# Fitting a minibinder to a metal-sensing repressor

The surface this binder covers is mostly helical, a mix of greasy and charged side chains that runs out to the target's C-terminal tail. The target is a metal-sensing transcriptional repressor from Acidobacteriota, and the binder is an 88-residue minibinder that lays two helices against it.

Target sequence: MESSSSSSPDARARMLARLRRIEGQVRGLQRMIEEERPCAEVLTQVASAQEALRAVGREVLRQHLRRCAERSAQGADARAYDELVDLMYRHIR

Starting binder: SSEKNEKRLALLKAYLKEAEKEIDPIQAEKDELRAELAKLNSSGDDSKETQDKIIATLLKIFAVNAKEDAFLLKVFAGFFDILKKTSQ

In silico complex, binder last:
């Protein structure tokens, strides 16, 4: 039996769009460094990019947890496990 | 079975609800620091004093992020432990 499928096409597309946005943020950081912008400005942008990457990482982990829970459920309602994982991430942003 | 799976879901839900008590104050601290940062950045004040406050606030946000990440690792471990113990 196949162990699991990858993320849905929609979830994958959303994650890739987020990563493209982060790519733009990193290019902006390169320009800010070249322009010798003040430390506070650079660190603010670094913090913004970091939070965006952490959000992608949390989504990857959310999909992993869902797959692991589904395998352990042995035919249980996948929606119930999705709701449980959503509860886990409700307050982690 | 369906009954066994329902009991597993109930255990996981109870575990996650207890975990919320620990994460909620961490998230509240992060929200407050983000609001402070937004005020500083929107002030239009380019003084060294304001820039130093921005840096200090960002360092506090990095520290809260570390607390959040440590908590997430703890929750993952507990979550997988329950899955492992109930998979038989």
């Amino acid at each position: 039996m196949e162990s699991s499928s990858s993320s849905s096409p929609d979830a994958r597309a959303r994650m890739l769009a987020r990563l493209r946005r982060i790519e733009g943020q990193v290019r902006g950081l390169q320009r800010m460094i070249e322009e010798e912008r003040p430390c506070a400005e650079v660190l603010t942008q670094v913090a913004s990019a970091q939070e965006a990457l952490r959000a992608v990482g949390r989504e990857v982990l959310r999909q992993h947890l869902r797959r692991c829970a589904e395998r352990s459920a042995q035919g249980a309602d996948a929606r119930a496990y999705d709701e449980l994982v959503d509860l886990m991430y409700r307050h982690i942003r | 079975s369906s009954e066994k799976n329902e009991k597993r879901l109930a255990l996981l839900k109870a575990y996650l609800k207890e975990a919320e008590k620990e994460i909620d104050p961490i998230q509240a601290e992060k929200d407050e620091l983000r609001a402070e940062l937004a005020k500083l950045n929107s002030s239009g004040d380019d003084s060294k004093e304001t820039q130093d406050k921005i840096i200090a606030t960002l360092l506090k946000i990095f520290a809260v992020n570390a607390k959040e990440d440590a908590f997430l690792l703890k929750v993952f471990a507990g979550f997988f432990d329950i899955l492992k113990k109930t998979s038989q």

The structures and binding effects described here, however plausible, are computed rather than measured. Each round mutates the best design so far, and mutated residues always belong to the binder.

## Round 1: Arg8→Glu

Problem: What is the expected binding outcome of Arg8→Glu?

Solution: Probably unchanged binding, so the starting design stays. On helix 1, Arg8 lies against the target's Ser72 and Tyr81 and hydrogen-bonds to the Ser72 backbone. Glutamate trades these contacts for a hydrogen bond to Tyr81, which suggests that positive charge is dispensable here.

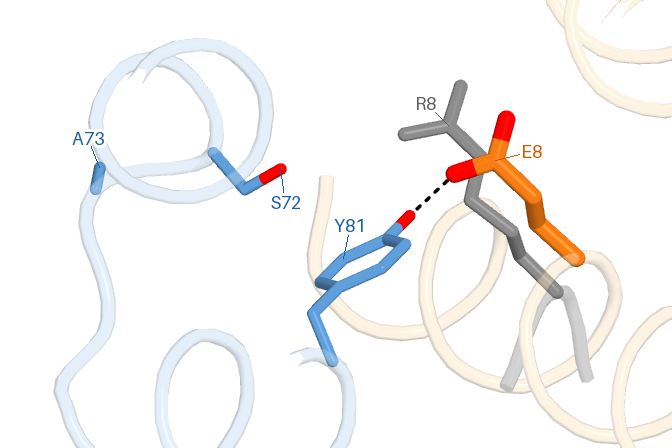
Arg8→Glu near the target's Ser72 and Tyr81, with the old side chain gray, the new one orange and target residues blue. These views use one predicted model apiece and draw its polar contacts as dashes; some don't hold up in repeat predictions, and the text doesn't count them.

## Round 2: Asn41→Gln + Glu68→Gln + Leu72→Phe

Problem: Where does this variant stand against the best design so far?

Solution: Ahead in predicted binding, and all three mutations carry forward. On helix 1, Asn41 only grazes the target's Thr44, while the longer glutamine hydrogen-bonds to it. On helix 2, Gln68 replaces a salt bridge to the target's Arg54 with a hydrogen bond. Phe72 gives up leucine's contact with the target's Leu61, keeps Ile92 and adds Met88 and Tyr89. A broad ring plausibly suits that hydrophobic patch, though the credit cannot be divided.

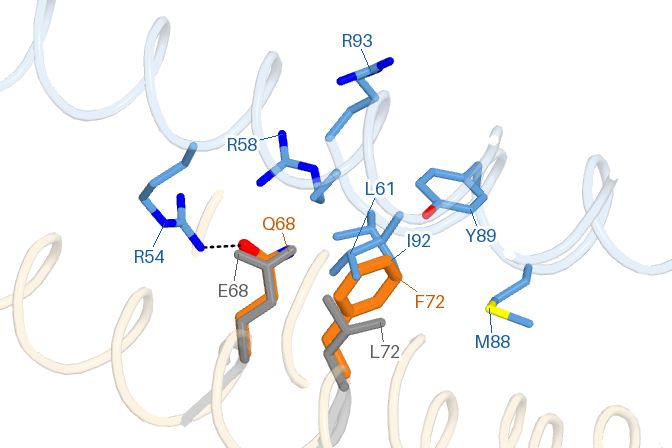
Leu72→Phe and Glu68→Gln with the target's Arg54, Met88, Tyr89 and Ile92.

## Round 3: Leu16→Val

Problem: Does Leu16→Val gain or lose affinity?

Solution: Neither, according to the prediction, so Leu16 stays. This helix 1 leucine rests on the target's Leu84 and Met88. Valine keeps both and also touches Leu87, so a smaller hydrophobic side chain seems to serve equally well.

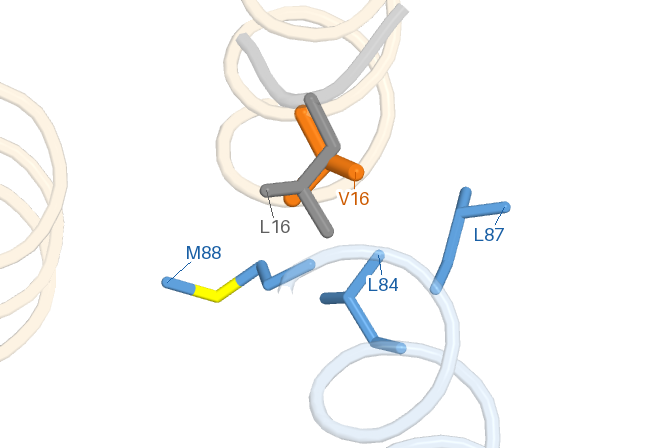
Leu16→Val beside the target's Leu84, Leu87 and Met88.

## Round 4: Phe76→Val + Phe80→Leu

Problem: Should this pair count as a downgrade?

Solution: No, it is a predicted upgrade, and both mutations are kept. Late in helix 2, Val76 holds on to the target's Leu61 and Leu65 but loses Met88 and Tyr89, which the binder's Phe72 also covers. Leu80 meets the target's Leu65 and Cys68, as phenylalanine did. Smaller side chains may let the helix settle more comfortably, but the contacts alone do not explain the gain.

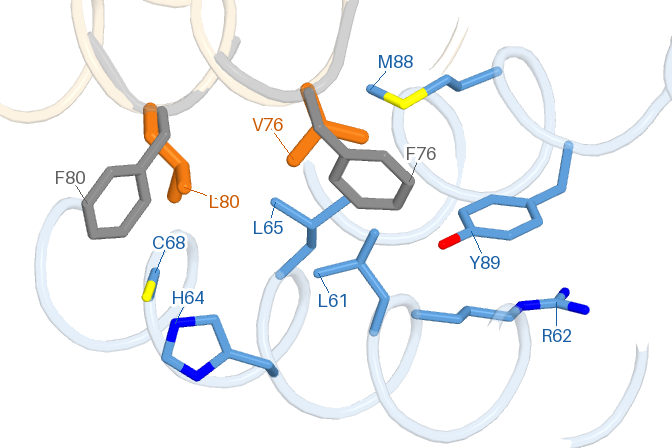
Phe76→Val and Phe80→Leu near the target's Leu61, Leu65, Cys68 and Met88.

## Round 5: Phe71→Glu

Problem: Is Phe71→Glu an upgrade?

Solution: Yes, in predicted binding, and it joins the best design so far. Neither side chain at this helix 2 position makes lasting contact with the target. Elsewhere, the binder's Gln27 gains contact with the target's Ile92, while the binder's Lys30 comes near the like-charged Arg58. The benefit is presumably indirect, perhaps because glutamate suits a solvent-facing site better.

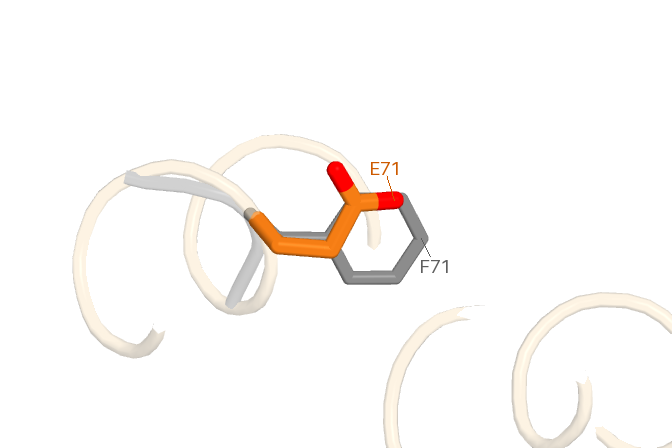
Phe71→Glu, with no target residue close enough to draw.

## Round 6: Lys48→Gln

Problem: What should we expect from Lys48→Gln?

Solution: Binding is probably unchanged, and Lys48 stays. Near the start of helix 2, neither lysine nor glutamine engages the target steadily, so removing the charge appears to matter little.

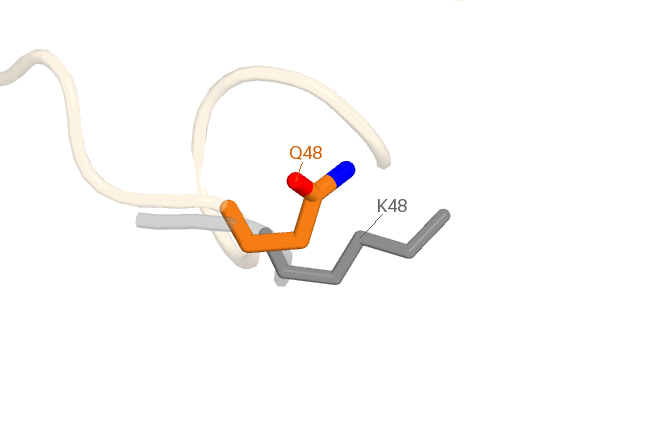
Lys48→Gln, with no target residue near enough to show.

## Round 7: Leu11→Glu + Asn65→Gln + Phe72→Gln

Problem: How does this variant compare with the best design so far?

Solution: It is far behind in predicted binding and is dropped. Gln72 touches the target's Ile92 and hydrogen-bonds to its backbone, but abandons Met88 and Tyr89. Gln65, midway along helix 2, still leans on the target's Arg54 without asparagine's hydrogen bonds. Position 11 on helix 1 has no steady partner either way. Lost hydrophobic packing and lost hydrogen bonds could both contribute.

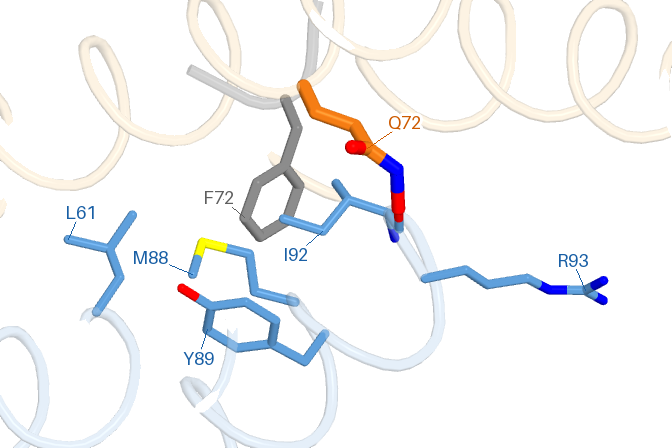
Phe72→Gln with the target's Met88, Tyr89 and Ile92.

## Round 8: Arg8→Glu + Glu20→Gln

Problem: Does this pair gain or lose affinity?

Solution: Neither: predicted affinity holds about steady, and the pair is not kept. Glu8, like arginine, hydrogen-bonds with the target's Ser72 and Tyr81. Further along helix 1, Gln20 preserves glutamate's packing and hydrogen bond with the target's His91. Both sites seem to accept another polar partner of different charge.

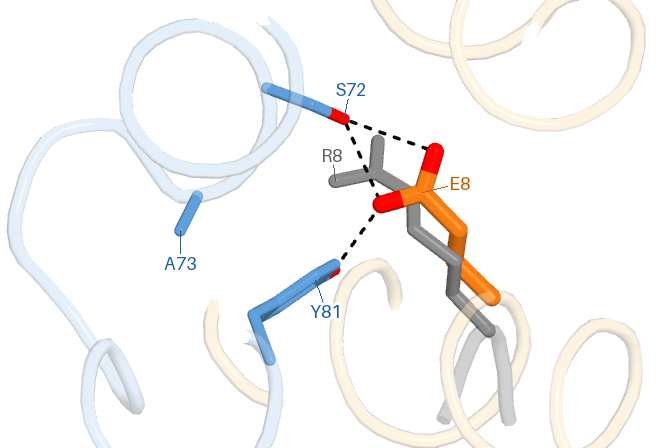
Arg8→Glu beside the target's Ser72, Ala73 and Tyr81.

## Round 9: Leu16→Glu + Ile54→Ala

Problem: Would this variant be a downgrade?

Solution: Yes, a large predicted one, so it is discarded. Glu16 keeps the target's Met88 but loses Leu84. Early in helix 2, Ala54 no longer reaches the target's Ala40 as isoleucine does. Since valine is tolerated at 16, a charge on that greasy surface is a likely cost, though the shortened side chain at 54 may share the blame.

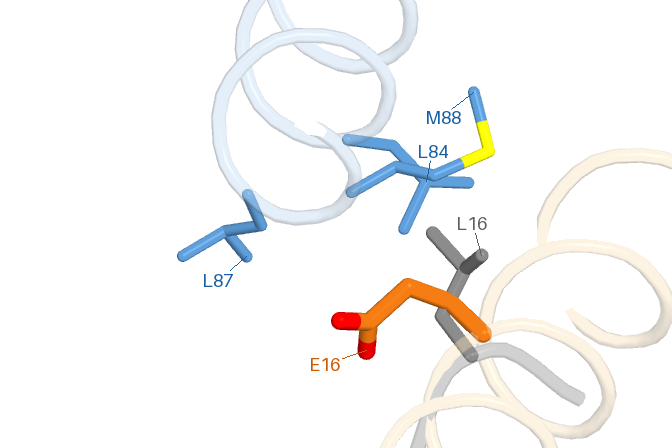
Leu16→Glu next to the target's Leu84, Leu87 and Met88.

## Round 10: Glu20→Gln + Leu59→Ala + Phe72→Lys

Problem: Is this combination an upgrade?

Solution: No, it is predicted to bind far more weakly and is set aside. Lys72 hydrogen-bonds to the backbone of the target's Ile92 and Arg93, but leaves Met88 and Tyr89 and puts positive charge near Arg58. Gln20 still engages the target's His91, and position 59 on helix 2 has no steady target contact before or after. Gln20 is tolerated in round 8, so suspicion falls on Lys72, although Ala59 could affect the binder's own fold.

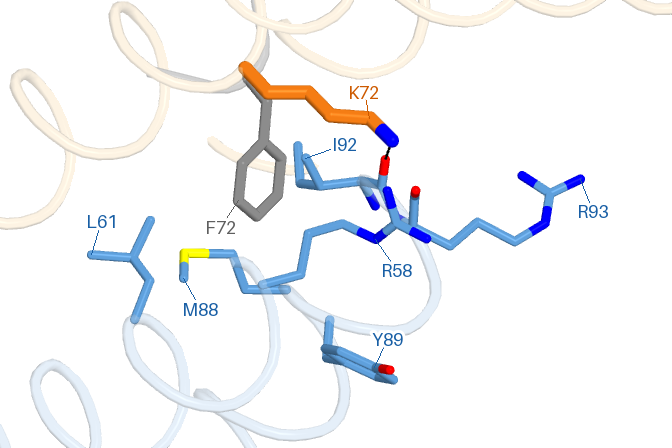
Phe72→Lys among the target's Arg58, Met88, Tyr89, Ile92 and Arg93.

## Round 11: Leu9→Lys + Leu58→Trp + Leu80→Ala

Problem: What is the expected outcome of these mutations?

Solution: Probably much weaker binding, and none is kept. On helix 1, Lys9 retains the target's Ala80 and Tyr81 while swapping Asp77 for Leu84. On helix 2, Trp58 keeps the target's Leu43 and Thr44, adding Ala47 and a hydrogen bond to Thr44. Ala80 loses the target's Cys68 and scarcely reaches Leu65. Crowding at 58, a gap at 80 and a charge at 9 are all possible causes.

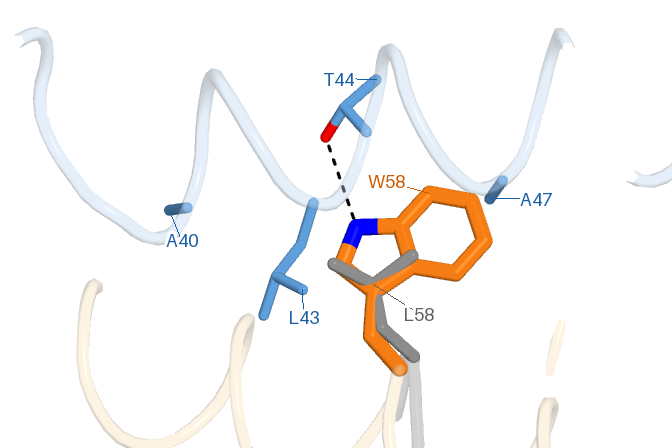
Leu58→Trp against the target's Leu43, Thr44 and Ala47.

## Round 12: Asp31→Ser + Leu58→Val

Problem: Where does this pair stand against the best design so far?

Solution: About level in predicted binding, so it is not adopted. Ser31 on helix 1 gives up aspartate's salt bridge to the target's Arg93. Val58 keeps the target's Leu43 but loses Thr44. Apparently neither lost contact is essential.

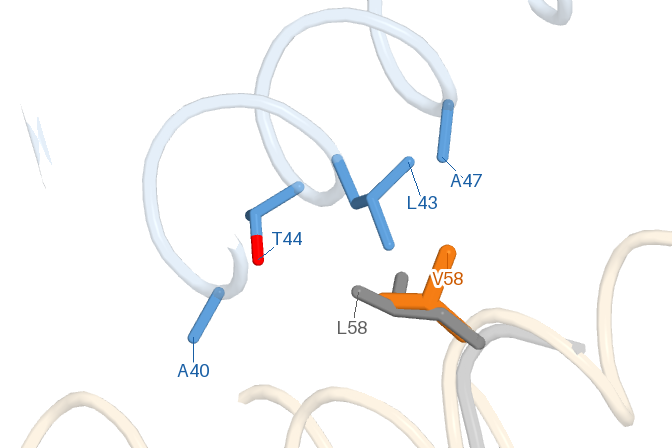
Leu58→Val near the target's Leu43 and Thr44.

## Round 13: Leu58→Phe

Problem: Does Leu58→Phe gain or lose affinity?

Solution: It is predicted to lose affinity, so Leu58 stays. The ring keeps the target's Leu43 and Thr44 and adds Ala47, yet the extra contact does not pay. Alongside the valine and tryptophan variants, this suggests a site with little room for aromatic bulk.

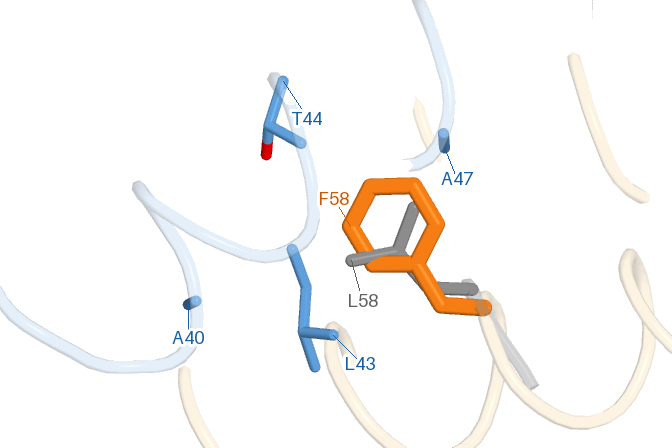
Leu58→Phe against the target's Leu43, Thr44 and Ala47.

## Round 14: Leu9→Met + Asp31→Lys + Asn65→Trp

Problem: Should this variant count as a downgrade?

Solution: Yes, the prediction makes it one, and it is dropped. Met9 trades the target's Asp77 for Leu84, and Lys31 loses the salt bridge to the target's Arg93. Trp65 spreads across the target's Ala47, Gln50, Glu51 and Arg54 but forfeits asparagine's hydrogen bonds. The binder's Lys30 also loses its salt bridge to Glu51. A large ring may suit this polar patch poorly, though it is not tested alone.

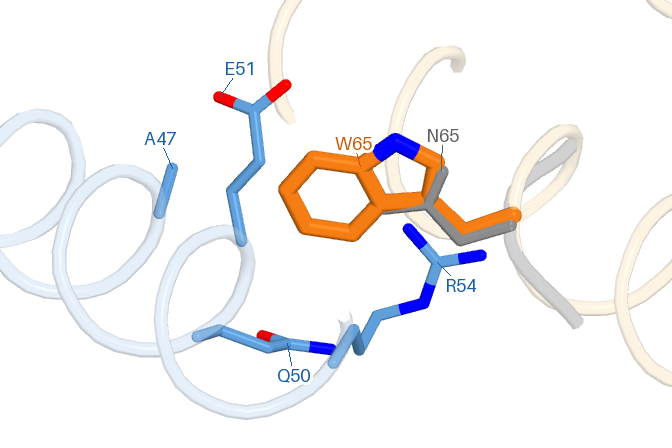
Asn65→Trp over the target's Ala47, Gln50, Glu51 and Arg54.

## Round 15: Arg8→Gln + Leu12→His + Leu83→Glu

Problem: Is this set an upgrade?

Solution: No, it is a steep predicted downgrade and goes no further. Gln8 loses the target's Ser72 and Tyr81, merely brushing Asp77. His12 on helix 1 moves from the target's Tyr81 and Leu84 to Ala80. At the end of helix 2, Leu83 covers the target's Cys68, Ala69 and Tyr81, whereas glutamate leaves them and sits near the like-charged Asp77. The binder's Asn5 and Leu9 also let go of Tyr81, suggesting that the cluster around this tyrosine unravels.

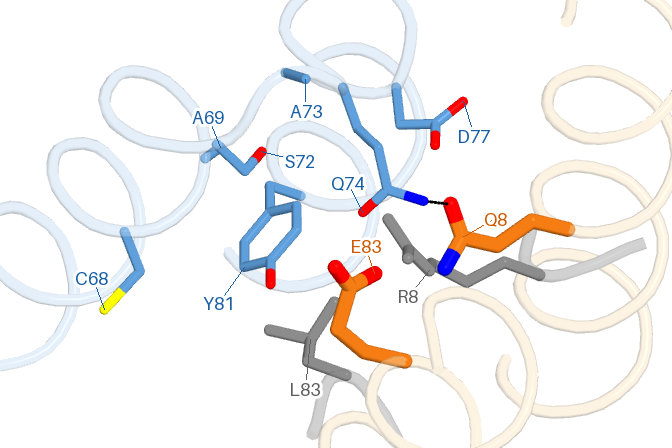
Leu83→Glu and Arg8→Gln near the target's Cys68, Ser72, Asp77 and Tyr81.

## Round 16: Gln41→Arg + Val76→Leu + Leu80→Val

Problem: What should we expect from this combination?

Solution: Probably far weaker binding, so it is rejected. Arg41 touches the target's Thr44 without glutamine's hydrogen bond. Leu76 adds the target's Met88 to Leu61 and Leu65, while Val80 loses Cys68 and only skims Leu65. This echoes Ala80 and suggests that position 80 needs leucine's reach, although neither shortening is tested alone.

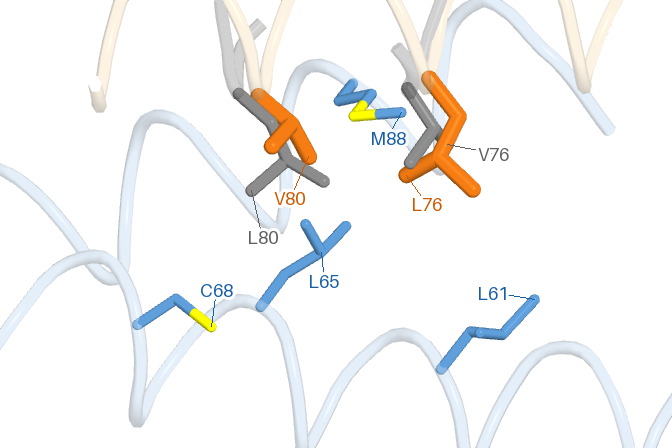
Val76→Leu and Leu80→Val with the target's Leu61, Leu65, Cys68 and Met88.

## Round 17: Gln51→Trp

Problem: How does Gln51→Trp compare with the best design so far?

Solution: It falls behind in predicted binding, and Gln51 stays. Early in helix 2, glutamine makes only glancing contact with the target's Pro38 and Ala40, while tryptophan rests against both. The contacts do not explain the loss, though a large ring may be too exposed at this edge.

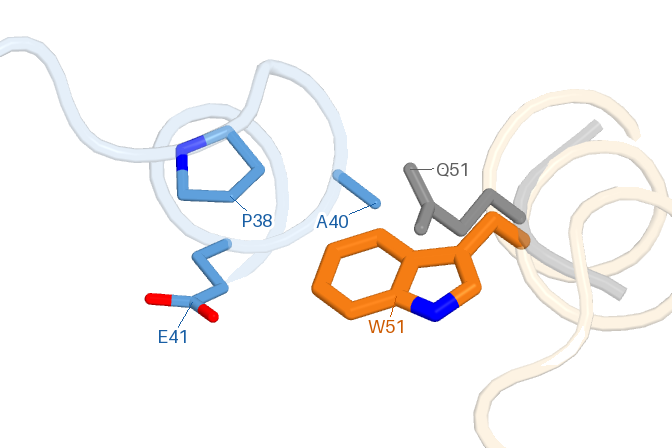
Gln51→Trp beside the target's Pro38 and Ala40.

## The resulting design

The best design overall comes from round 5 and carries Asn41→Gln + Glu68→Gln + Phe71→Glu + Leu72→Phe + Phe76→Val + Phe80→Leu. It is predicted to bind far better than the start, with a confidently modelled interface.

Final binder: SSEKNEKRLALLKAYLKEAEKEIDPIQAEKDELRAELAKLQSSGDDSKETQDKIIATLLKIFAVNAKQDAEFLKVVAGFLDILKKTSQ

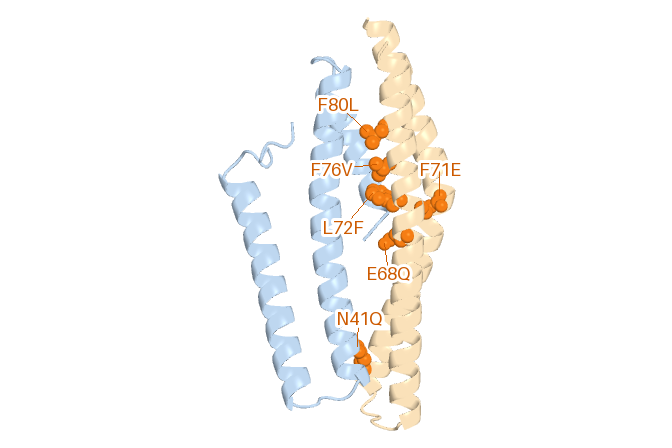
The whole final complex, with the target pale blue, the binder pale orange and the side chains that differ from the start as orange spheres.

## What this target wants

The predictions favor a hydrophobic core with carefully sized side chains. The binder's Phe72 covers the target's Met88, Tyr89 and Ile92, while Val76 and Leu80 cover Leu61, Leu65 and Cys68. The binder's Leu9, Leu12 and Leu83 gather around the target's Tyr81, and position 16 takes leucine or valine against Leu84 and Met88. At the other end, binder positions 54, 55 and 58 present aliphatic side chains to the target's Ala40 and Leu43.

Around that core, the predictions favor hydrogen-bonding partners: the binder's Asn65 and Gln68 for the target's Arg54, Gln41 for Thr44, and glutamate or glutamine at 20 for His91. Away from the interface, they prefer glutamate to phenylalanine at 71.

They argue against aromatic bulk at binder positions 51 and 58. Less firmly, because these mutations come in groups, they discourage polar or charged residues at 12, 16, 72 and 83, replacing Asn65, and anything shorter than leucine at 80.